# Shaping a helical minibinder for an iron–sulfur protein

How do you grip a surface that is partly greasy and partly polar? Our site sets helices bearing hydrophobic and charged side chains beside a loop with exposed backbone groups. A binder has to cover the nonpolar patches while paying for every polar group it takes away from water.

The target is an (Fe-S)-binding protein from a Candidatus Verstraetearchaeota archaeon, possibly just one domain of it.

Target sequence: MSLREMSKEKIYRDSRKCIRCGYCVYVCPSWIAHGRREPYSPRARSILAALALENPGDTELLLMSLDTIYSCNTCKRCYLECPTGVNVADMVIYVRHFLVNALAEKGKL

Our starting minibinder has 70 residues: QYPSYEELGERIYEMGLRKIKEFGYSPAEVLRMFNNISDEIYEKEEDEDLRSYHHYSFNLAIRRIIKKYN

The predicted pose of the binder on its target:
């Protein structure tokens, strides 16, 4: 397992690579399955992953992020479409551990 | 021979509930276990369809546990 602090920095850097072009959204099977709503898009997942890590004390944000983060089935289709190389699947795999641990610490899980 | 991902997700959910109700695990402990299995699948399963099938099934169970205990 990599150092968590190094992984946080990688997620911060990767989330900042997003140019908000939306190319990833159209190819996401989970986005389609959830009625094409923005919170279930790869773009939203990358943003929420970074926000959750930046705001570990914001319980409501962490709870809200769970559904979006766990809607990703790690197919990497969005990664193939991203012109700046944002790998959302890598981000969600890391952030899921952070979310469970942070919420458990707060007594919410 | 593979069940549907909904069917597998239900079986995983029931295993998680049993760990909580019968074996004294907290919901967080079960979710950590499921996350660790998902990590191993993510790292080792090269077949995209099989990887996504397992992750979808685990995610269904995880989301249900979160909803029940959150």
């Amino acid at each position: 397992m990599s150092l968590r602090e190094m992984s946080k920095e990688k997620i911060y850097r990767d989330s900042r690579k997003c140019i908000r072009c939306g190319y990833c959204v159209y190819v996401c099977p989970s986005w389609i399955a959830h009625g094409r709503r923005e919170p279930y898009s790869p773009r939203a997942r990358s943003i929420l992953a970074a926000l959750a890590l930046e705001n570990p004390g914001d319980t409501e944000l962490l709870l809200m992020s769970l559904d979006t983060i766990y809607s990703c089935n790690t197919c990497k289709r969005c990664y193939l479409e991203c012109p700046t190389g944002v790998n959302v699947a890598d981000m969600v795999i890391y952030v899921r551990h952070f979310l469970v641990n942070a919420l458990a610490e707060k007594g919410k899980l | 021979q593979y069940p549907s991902y909904e069917e597998l997700g239900e079986r995983i959910y029931e295993m998680g509930l049993r760990k909580i109700k019968e074996f004294g695990y907290s919901p967080a402990e079960v979710l950590r276990m499921f996350n660790n299995i998902s990590d191993e699948i993510y790292e080792k399963e090269e077949d995209e369809d099989l990887r996504s099938y397992h992750h979808y099934s685990f995610n269904l169970a995880i989301r249900r546990i979160i909803k029940k205990y959150n």

It faces the target with its second and third helices. Every structure and outcome here comes from computation, and none from experiment. Each round alters the binder and compares the result with the baseline, the best design up to that point.

## Round 1: Y42F

We begin with Y42F, which ranks worse. The binder's Y42 rests against target T74, K76, A89, D90 and I93, and hydrogen bonds to both the side chain and backbone of D90. Phenylalanine keeps the ring without the hydroxyl, and the complex can no longer be modelled reliably. That hydroxyl probably helps fix the ring in place.

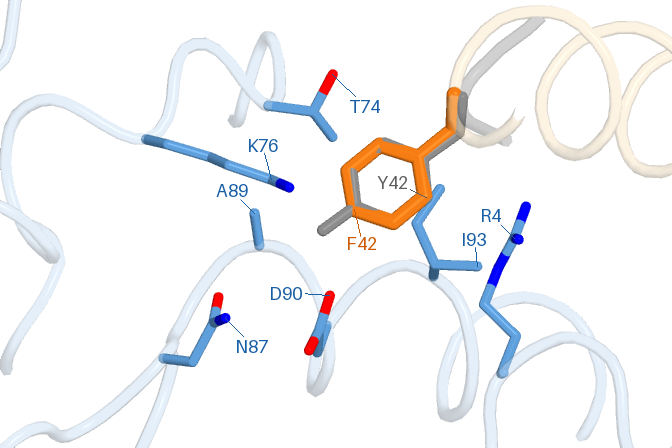
Y42F near target T74, D90 and I93, with the old side chain gray, the new one orange and target residues blue. Here and below, any dashes link polar atoms that lie close in one sampled model; some don't hold up in repeat predictions, and the text doesn't count them.

## Round 2: L31V

L31V scores below the baseline. Leucine lies against target V100 and L109, a hydrophobic patch, while the valine variant has no dependable placement. Valine branches right beside the backbone, which may suit this helical position poorly.

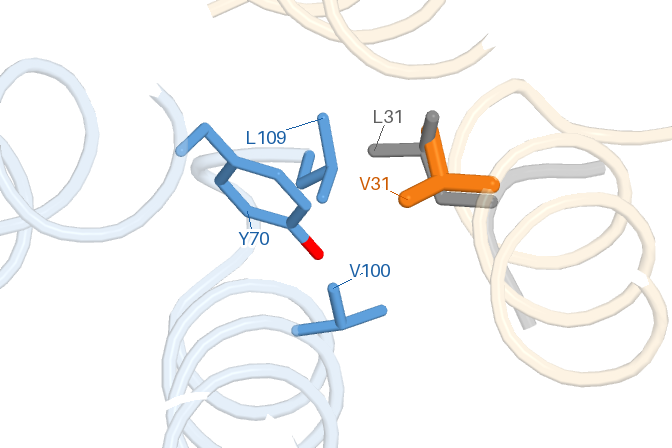
L31V beside target V100 and L109.

## Round 3: N35S

With N35S, computed binding goes down sharply. The asparagine hydrogen bonds to target Y70 and leans on H97. With serine the binding mode becomes uncertain, perhaps because so small a side chain leaves this space underfilled.

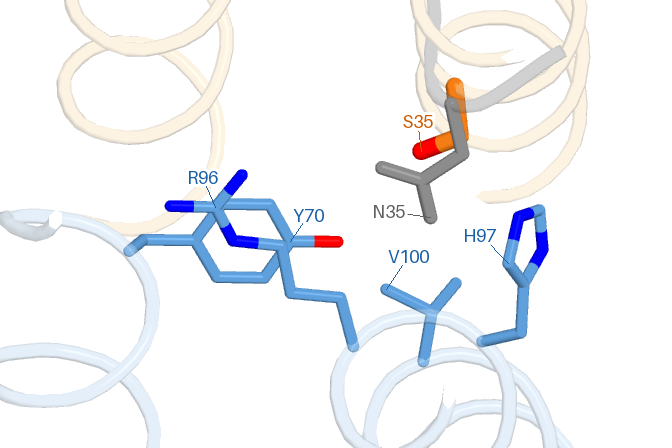
N35S with target Y70, R96 and H97.

## Round 4: R63M and I65L

R63M with I65L ranks better and becomes the baseline. The arginine makes a salt bridge to target D67 and a hydrogen bond to H34, and touches Y70 and S71. Methionine trades the polar links for a snug position against target L66, D67 and Y70. The binder's I66 also leaves target Y70 and picks up L109.

A flexible nonpolar chain plausibly suits this stretch of helix. Position 65 has no lasting target contact in either form, but we cannot separate the two changes.

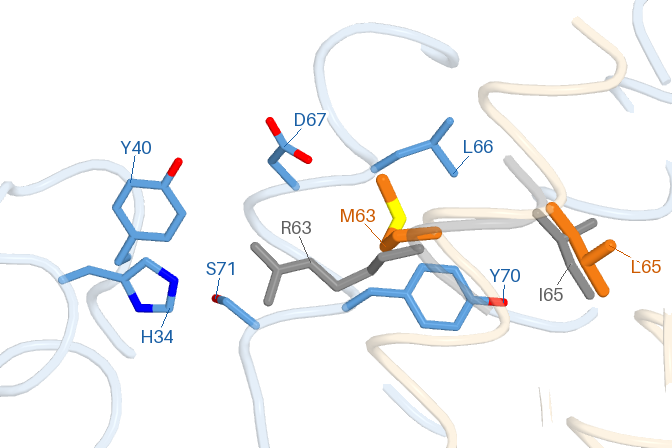
R63M and I65L, with target H34, L66, D67 and Y70.

## Round 5: L31H, D39V, S52V and I62V

Together, L31H, D39V, S52V and I62V are computed to be unfavorable. The binder's H31 still meets target V100 and L109, and its V62 still meets Y70. Position 39, however, swaps a hydrogen bond to target H97 for contact with L3 and I93. Position 52 swaps its bond to the target's N73 backbone for contact with N73 and C75. Losing those hydrogen bonds may be the cost, though no single change is isolated.

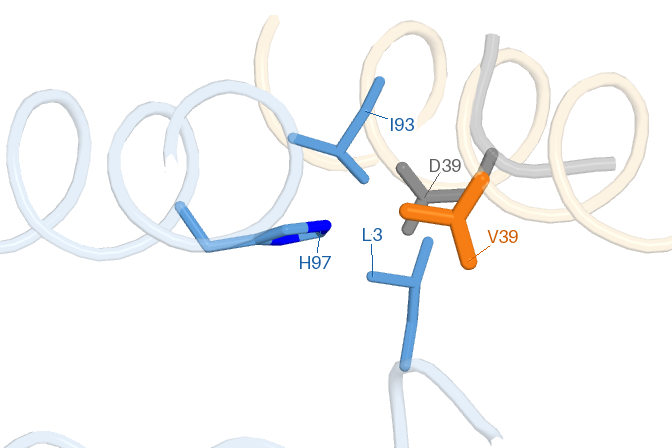
D39V among target L3, I93 and H97.

## Round 6: R51N and H55Q

The pair R51N and H55Q scores above the baseline, and we keep both. Arginine hydrogen bonds to the backbone of target T74 and C75, whereas asparagine engages both the backbone and side chain of T74. At position 55, glutamine retains contact with target N73 but gives up histidine's packing and hydrogen bond with T74.

The design gains even as binder E48 loses its salt bridge to target R77. A short, neutral amide may suit a loop that already carries the positive K76, although the credit belongs to the pair.

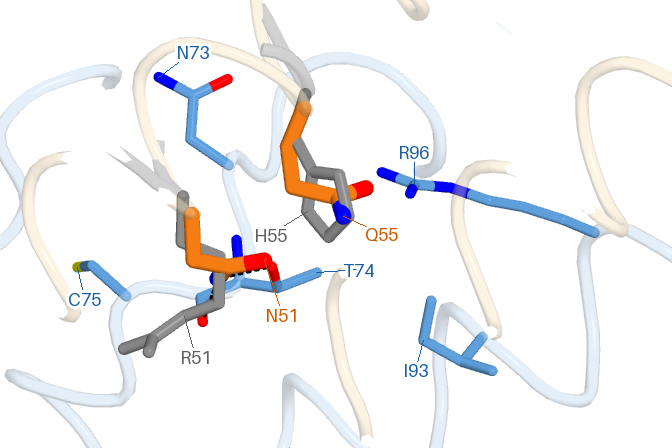
R51N and H55Q along target N73, T74 and C75.

## Round 7: N35T

N35T is expected to enhance affinity, and it joins the baseline. The hydrogen bond to target Y70 goes, and threonine settles against R96 and H97. Nearby, binder D39 gains contact with target I93, and binder Y42 sits closer against target D90, regaining a backbone hydrogen bond lost in the previous round.

Now recall serine. Threonine differs from it by just a methyl group, so filling this space seems to matter more than bonding to Y70.

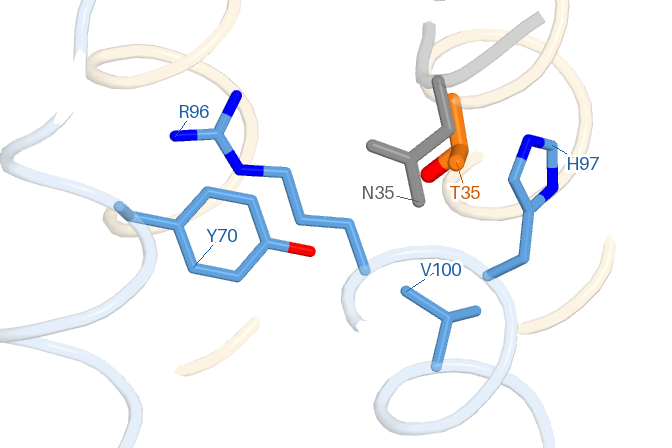
N35T with target Y70, R96 and H97.

## Round 8: A28L

A28L ranks far worse. Alanine only grazes target V100, A104 and L109, and with leucine no trustworthy complex emerges. The surroundings are hydrophobic, but there is probably too little room for a larger side chain.

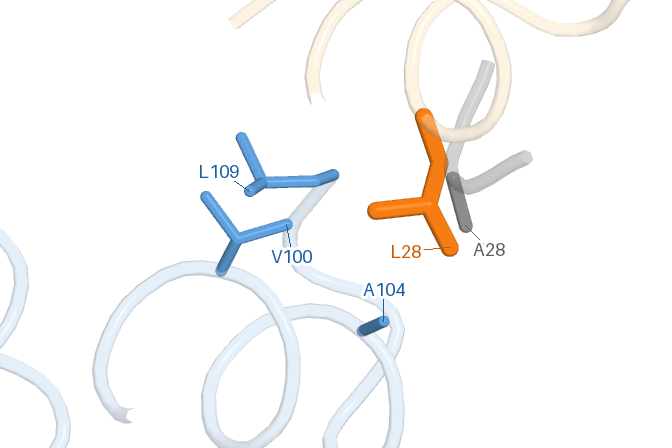
A28L facing target V100, A104 and L109.

## Round 9: N51Y

N51Y scores far below the baseline. Asparagine hydrogen bonds to the backbone and side chain of target T74, while the tyrosine variant cannot be placed with confidence. Since a long arginine is accommodated here, the likely trouble is a rigid ring that cannot reproduce the bonding to this loop.

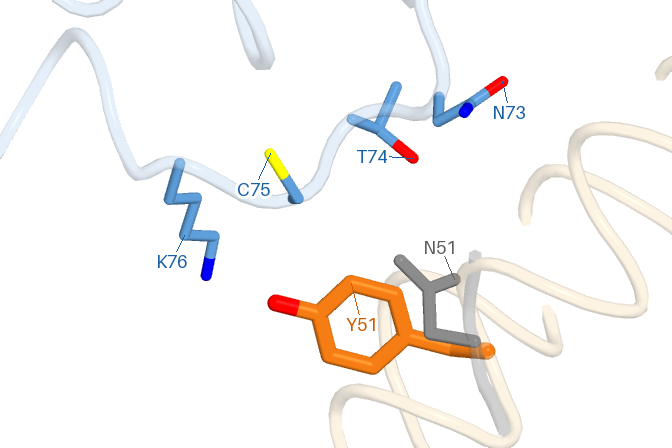
N51Y beside the target loop from N73 to K76.

## Round 10: E43I and N51Y

Combining E43I with N51Y is computed to be strongly unfavorable. In this baseline, binder E43 just brushes target L3, and binder N51 holds target T74. The variant's binding mode is again unresolved. N51Y alone does comparable damage, so we learn little about isoleucine at 43.

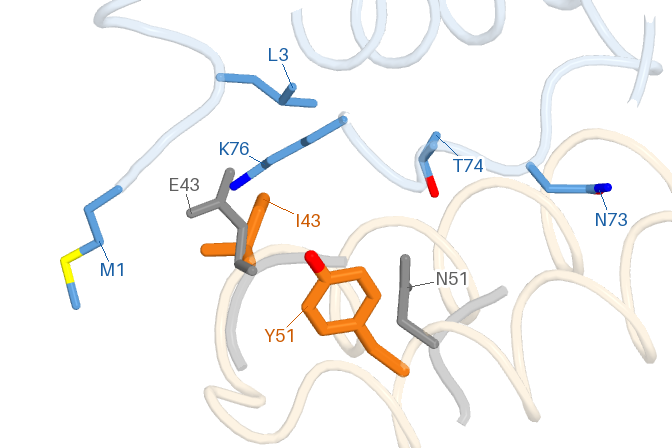
E43I and N51Y, with target L3, N73, T74 and K76.

## Round 11: L31Y and T35N

L31Y with T35N is expected to reduce affinity greatly. Tyrosine touches target V100 and L109, as leucine does. Asparagine stays against target R96 and H97 and recovers its bond to Y70. Binder D39 and E48 even gain salt bridges, to target R96 and K76 respectively.

Yet binder D39 loses contact with target I93, and binder Y42 its packing against target D90, undoing gains from round 7. The new polar links apparently do not compensate, and the bulk at 31 may add to the cost.

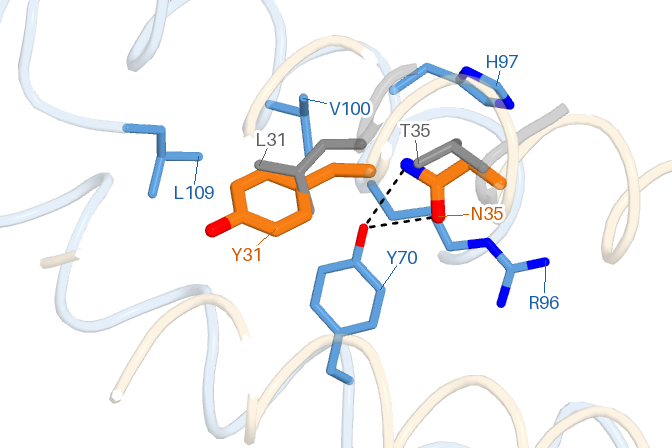
L31Y and T35N, with target Y70, H97, V100 and L109.

## Round 12: R32Y and Y42R

Computed binding goes down steeply with R32Y and Y42R, and the model finds no convincing arrangement. Binder R32 only skims target V100, N101 and A104, whereas binder Y42 is closely surrounded around target D90. Arginine could in principle pair with that aspartate, but it lacks the ring and brings positive charge near target K76. Y42R is the likelier cause, though it is not tested alone.

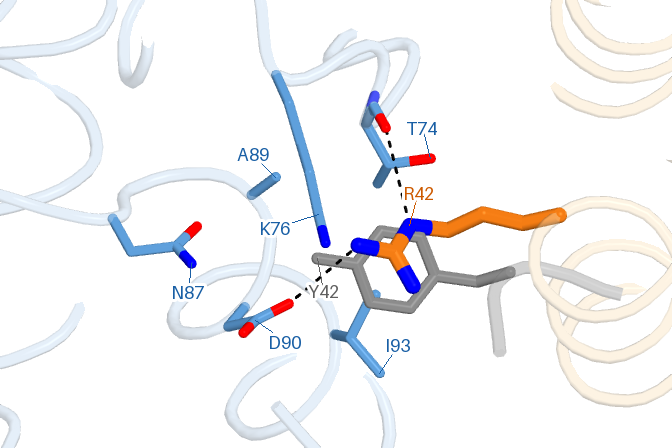
Y42R among target K76, D90 and I93.

## Round 13: L31I and N51T

The variant carrying L31I and N51T ranks far worse, and its position on the target is uncertain. Isoleucine replaces the leucine against target V100 and L109 and, like valine, branches beside the backbone. Threonine may be too short to make asparagine's bonds to target T74. Either change could be responsible.

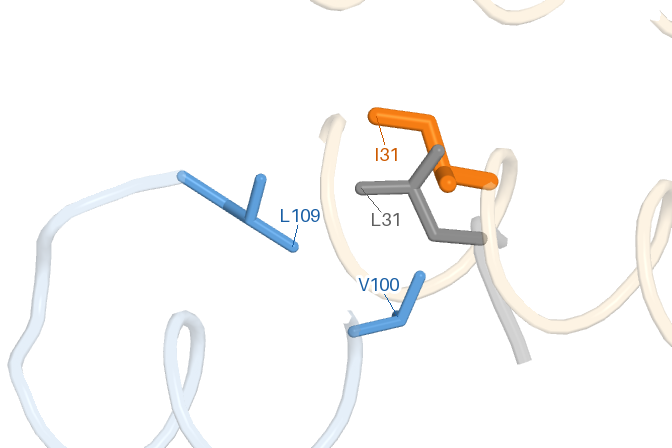
L31I next to target V100 and L109.

## Round 14: R11K

R11K is computed to be favorable, so we carry it forward. This position lies in the binder's first helix, and neither side chain makes a persistent contact with the target. The contacts do not explain the gain.

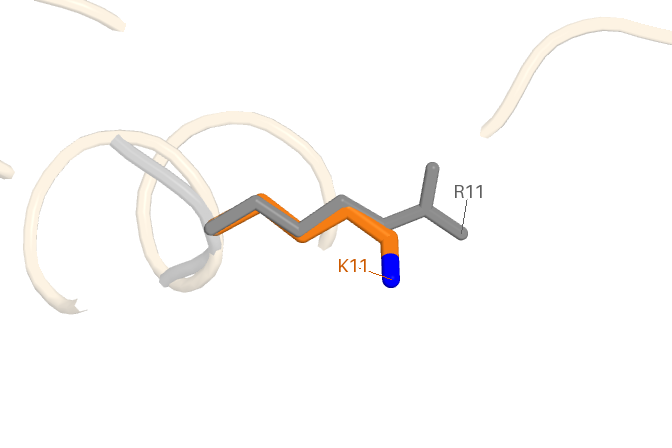
R11K, with no target residue close enough to be drawn.

## Round 15: P3Y, E29Q, L31A and E43H

P3Y, E29Q, L31A and E43H together score above the baseline, and all are retained. Binder positions 3 and 29 make no regular target contact before or after. Alanine at 31 keeps target V100 and lets go of L109. Histidine at 43 stays against target R4 without the salt bridge that glutamate makes in this baseline, and binder D39 also loses its bridge to R4.

Meanwhile, binder Q55 gains contact with target T74, and binder I66 with target L103. The smaller residue at 31 may let the helices settle differently, but we cannot credit any one change.

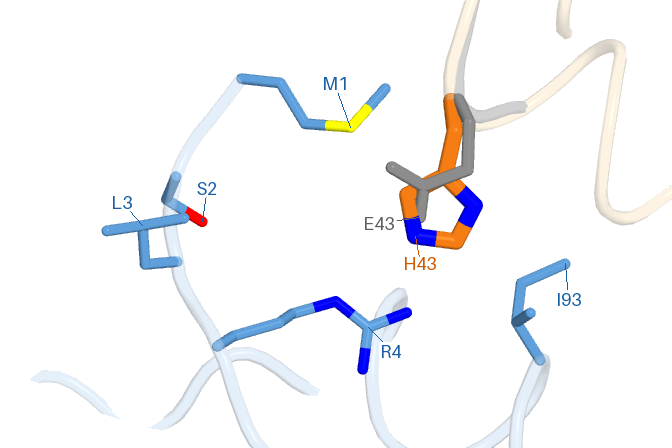
E43H near target L3, R4 and I93.

## Round 16: Y42D

Y42D is expected to reduce affinity severely, and it yields no reliable complex. Aspartate removes the ring lying against target T74, K76, A89 and I93, and puts a negative charge near target D90, where tyrosine makes hydrogen bonds. Both lost packing and repulsion probably contribute.

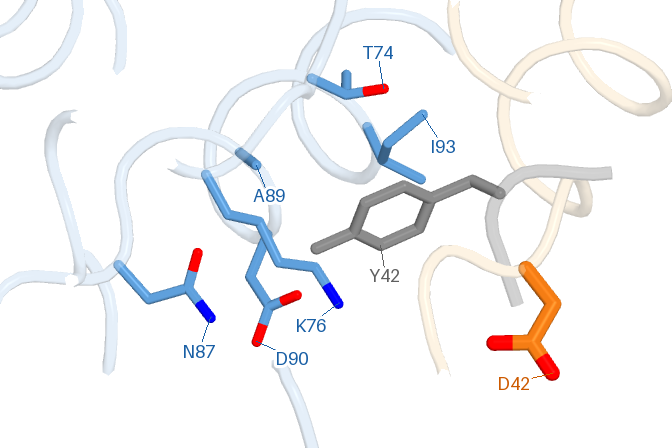
Y42D laid onto the earlier design's pose, near target K76, D90 and I93.

## Round 17: N36K

N36K scores far below the baseline. Asparagine and lysine alike make only glancing contact with target H97, so the contacts leave this large drop unexplained. Added positive charge near target R4 is one possibility.

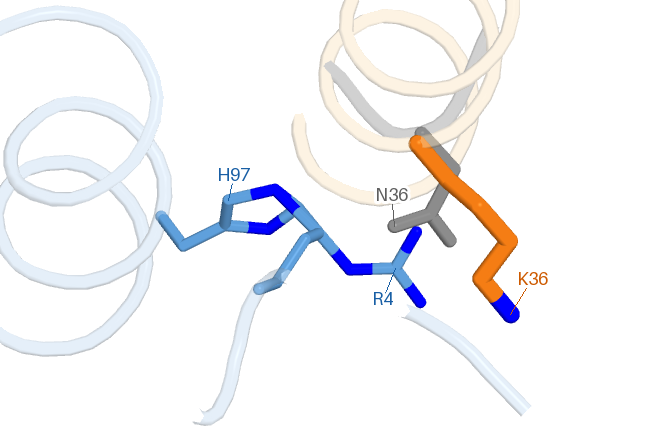
N36K near target R4 and H97.

## What this target wants

The best design is the one from round 15. It ranks far better than the start, and its interface is predicted with confidence. It carries P3Y, R11K, E29Q, L31A, N35T, E43H, R51N, H55Q, R63M and I65L.

Final sequence: QYYSYEELGEKIYEMGLRKIKEFGYSPAQVARMFTNISDEIYHKEEDEDLNSYHQYSFNLAIMRLIKKYN

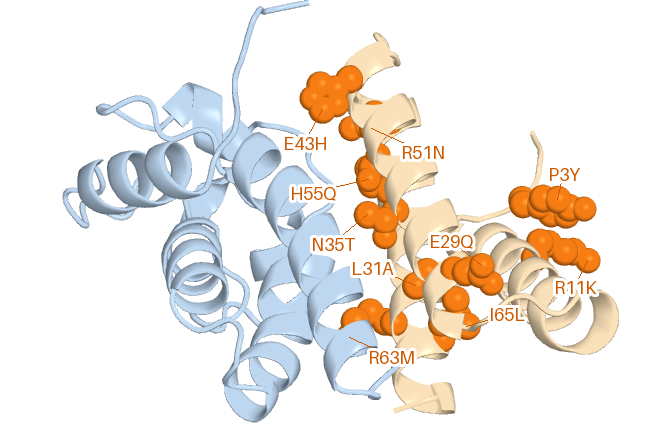
The final complex, with the target pale blue, the binder pale orange and side chains that differ from the start as orange spheres.

On the binder's second helix, the predictions favor tyrosine at 42, with a ring to pack and a hydroxyl to offer target D90. They favor threonine at 35 against target R96 and H97, with binder D39 bonding to H97. Near target V100, the best design has small residues at 28 and 31.

On the third helix, the predictions favor neutral polar side chains along the target's loop from C72 to T74, supplied by binder N51, S52, Q55 and N59. Further along, the nonpolar binder residues I62, M63 and I66 cover target L66, Y70, L103 and L109. Several of these choices arrive in groups or are never varied, so their individual worth is less certain.

The predictions argue against phenylalanine or a charge at 42, serine at 35, leucine at 28, tyrosine at 51, lysine at 36, and valine or possibly isoleucine at 31. Salt bridges are a poor guide here, since several improved designs give them up. The models appear to reward close fit and well-placed hydrogen bonds.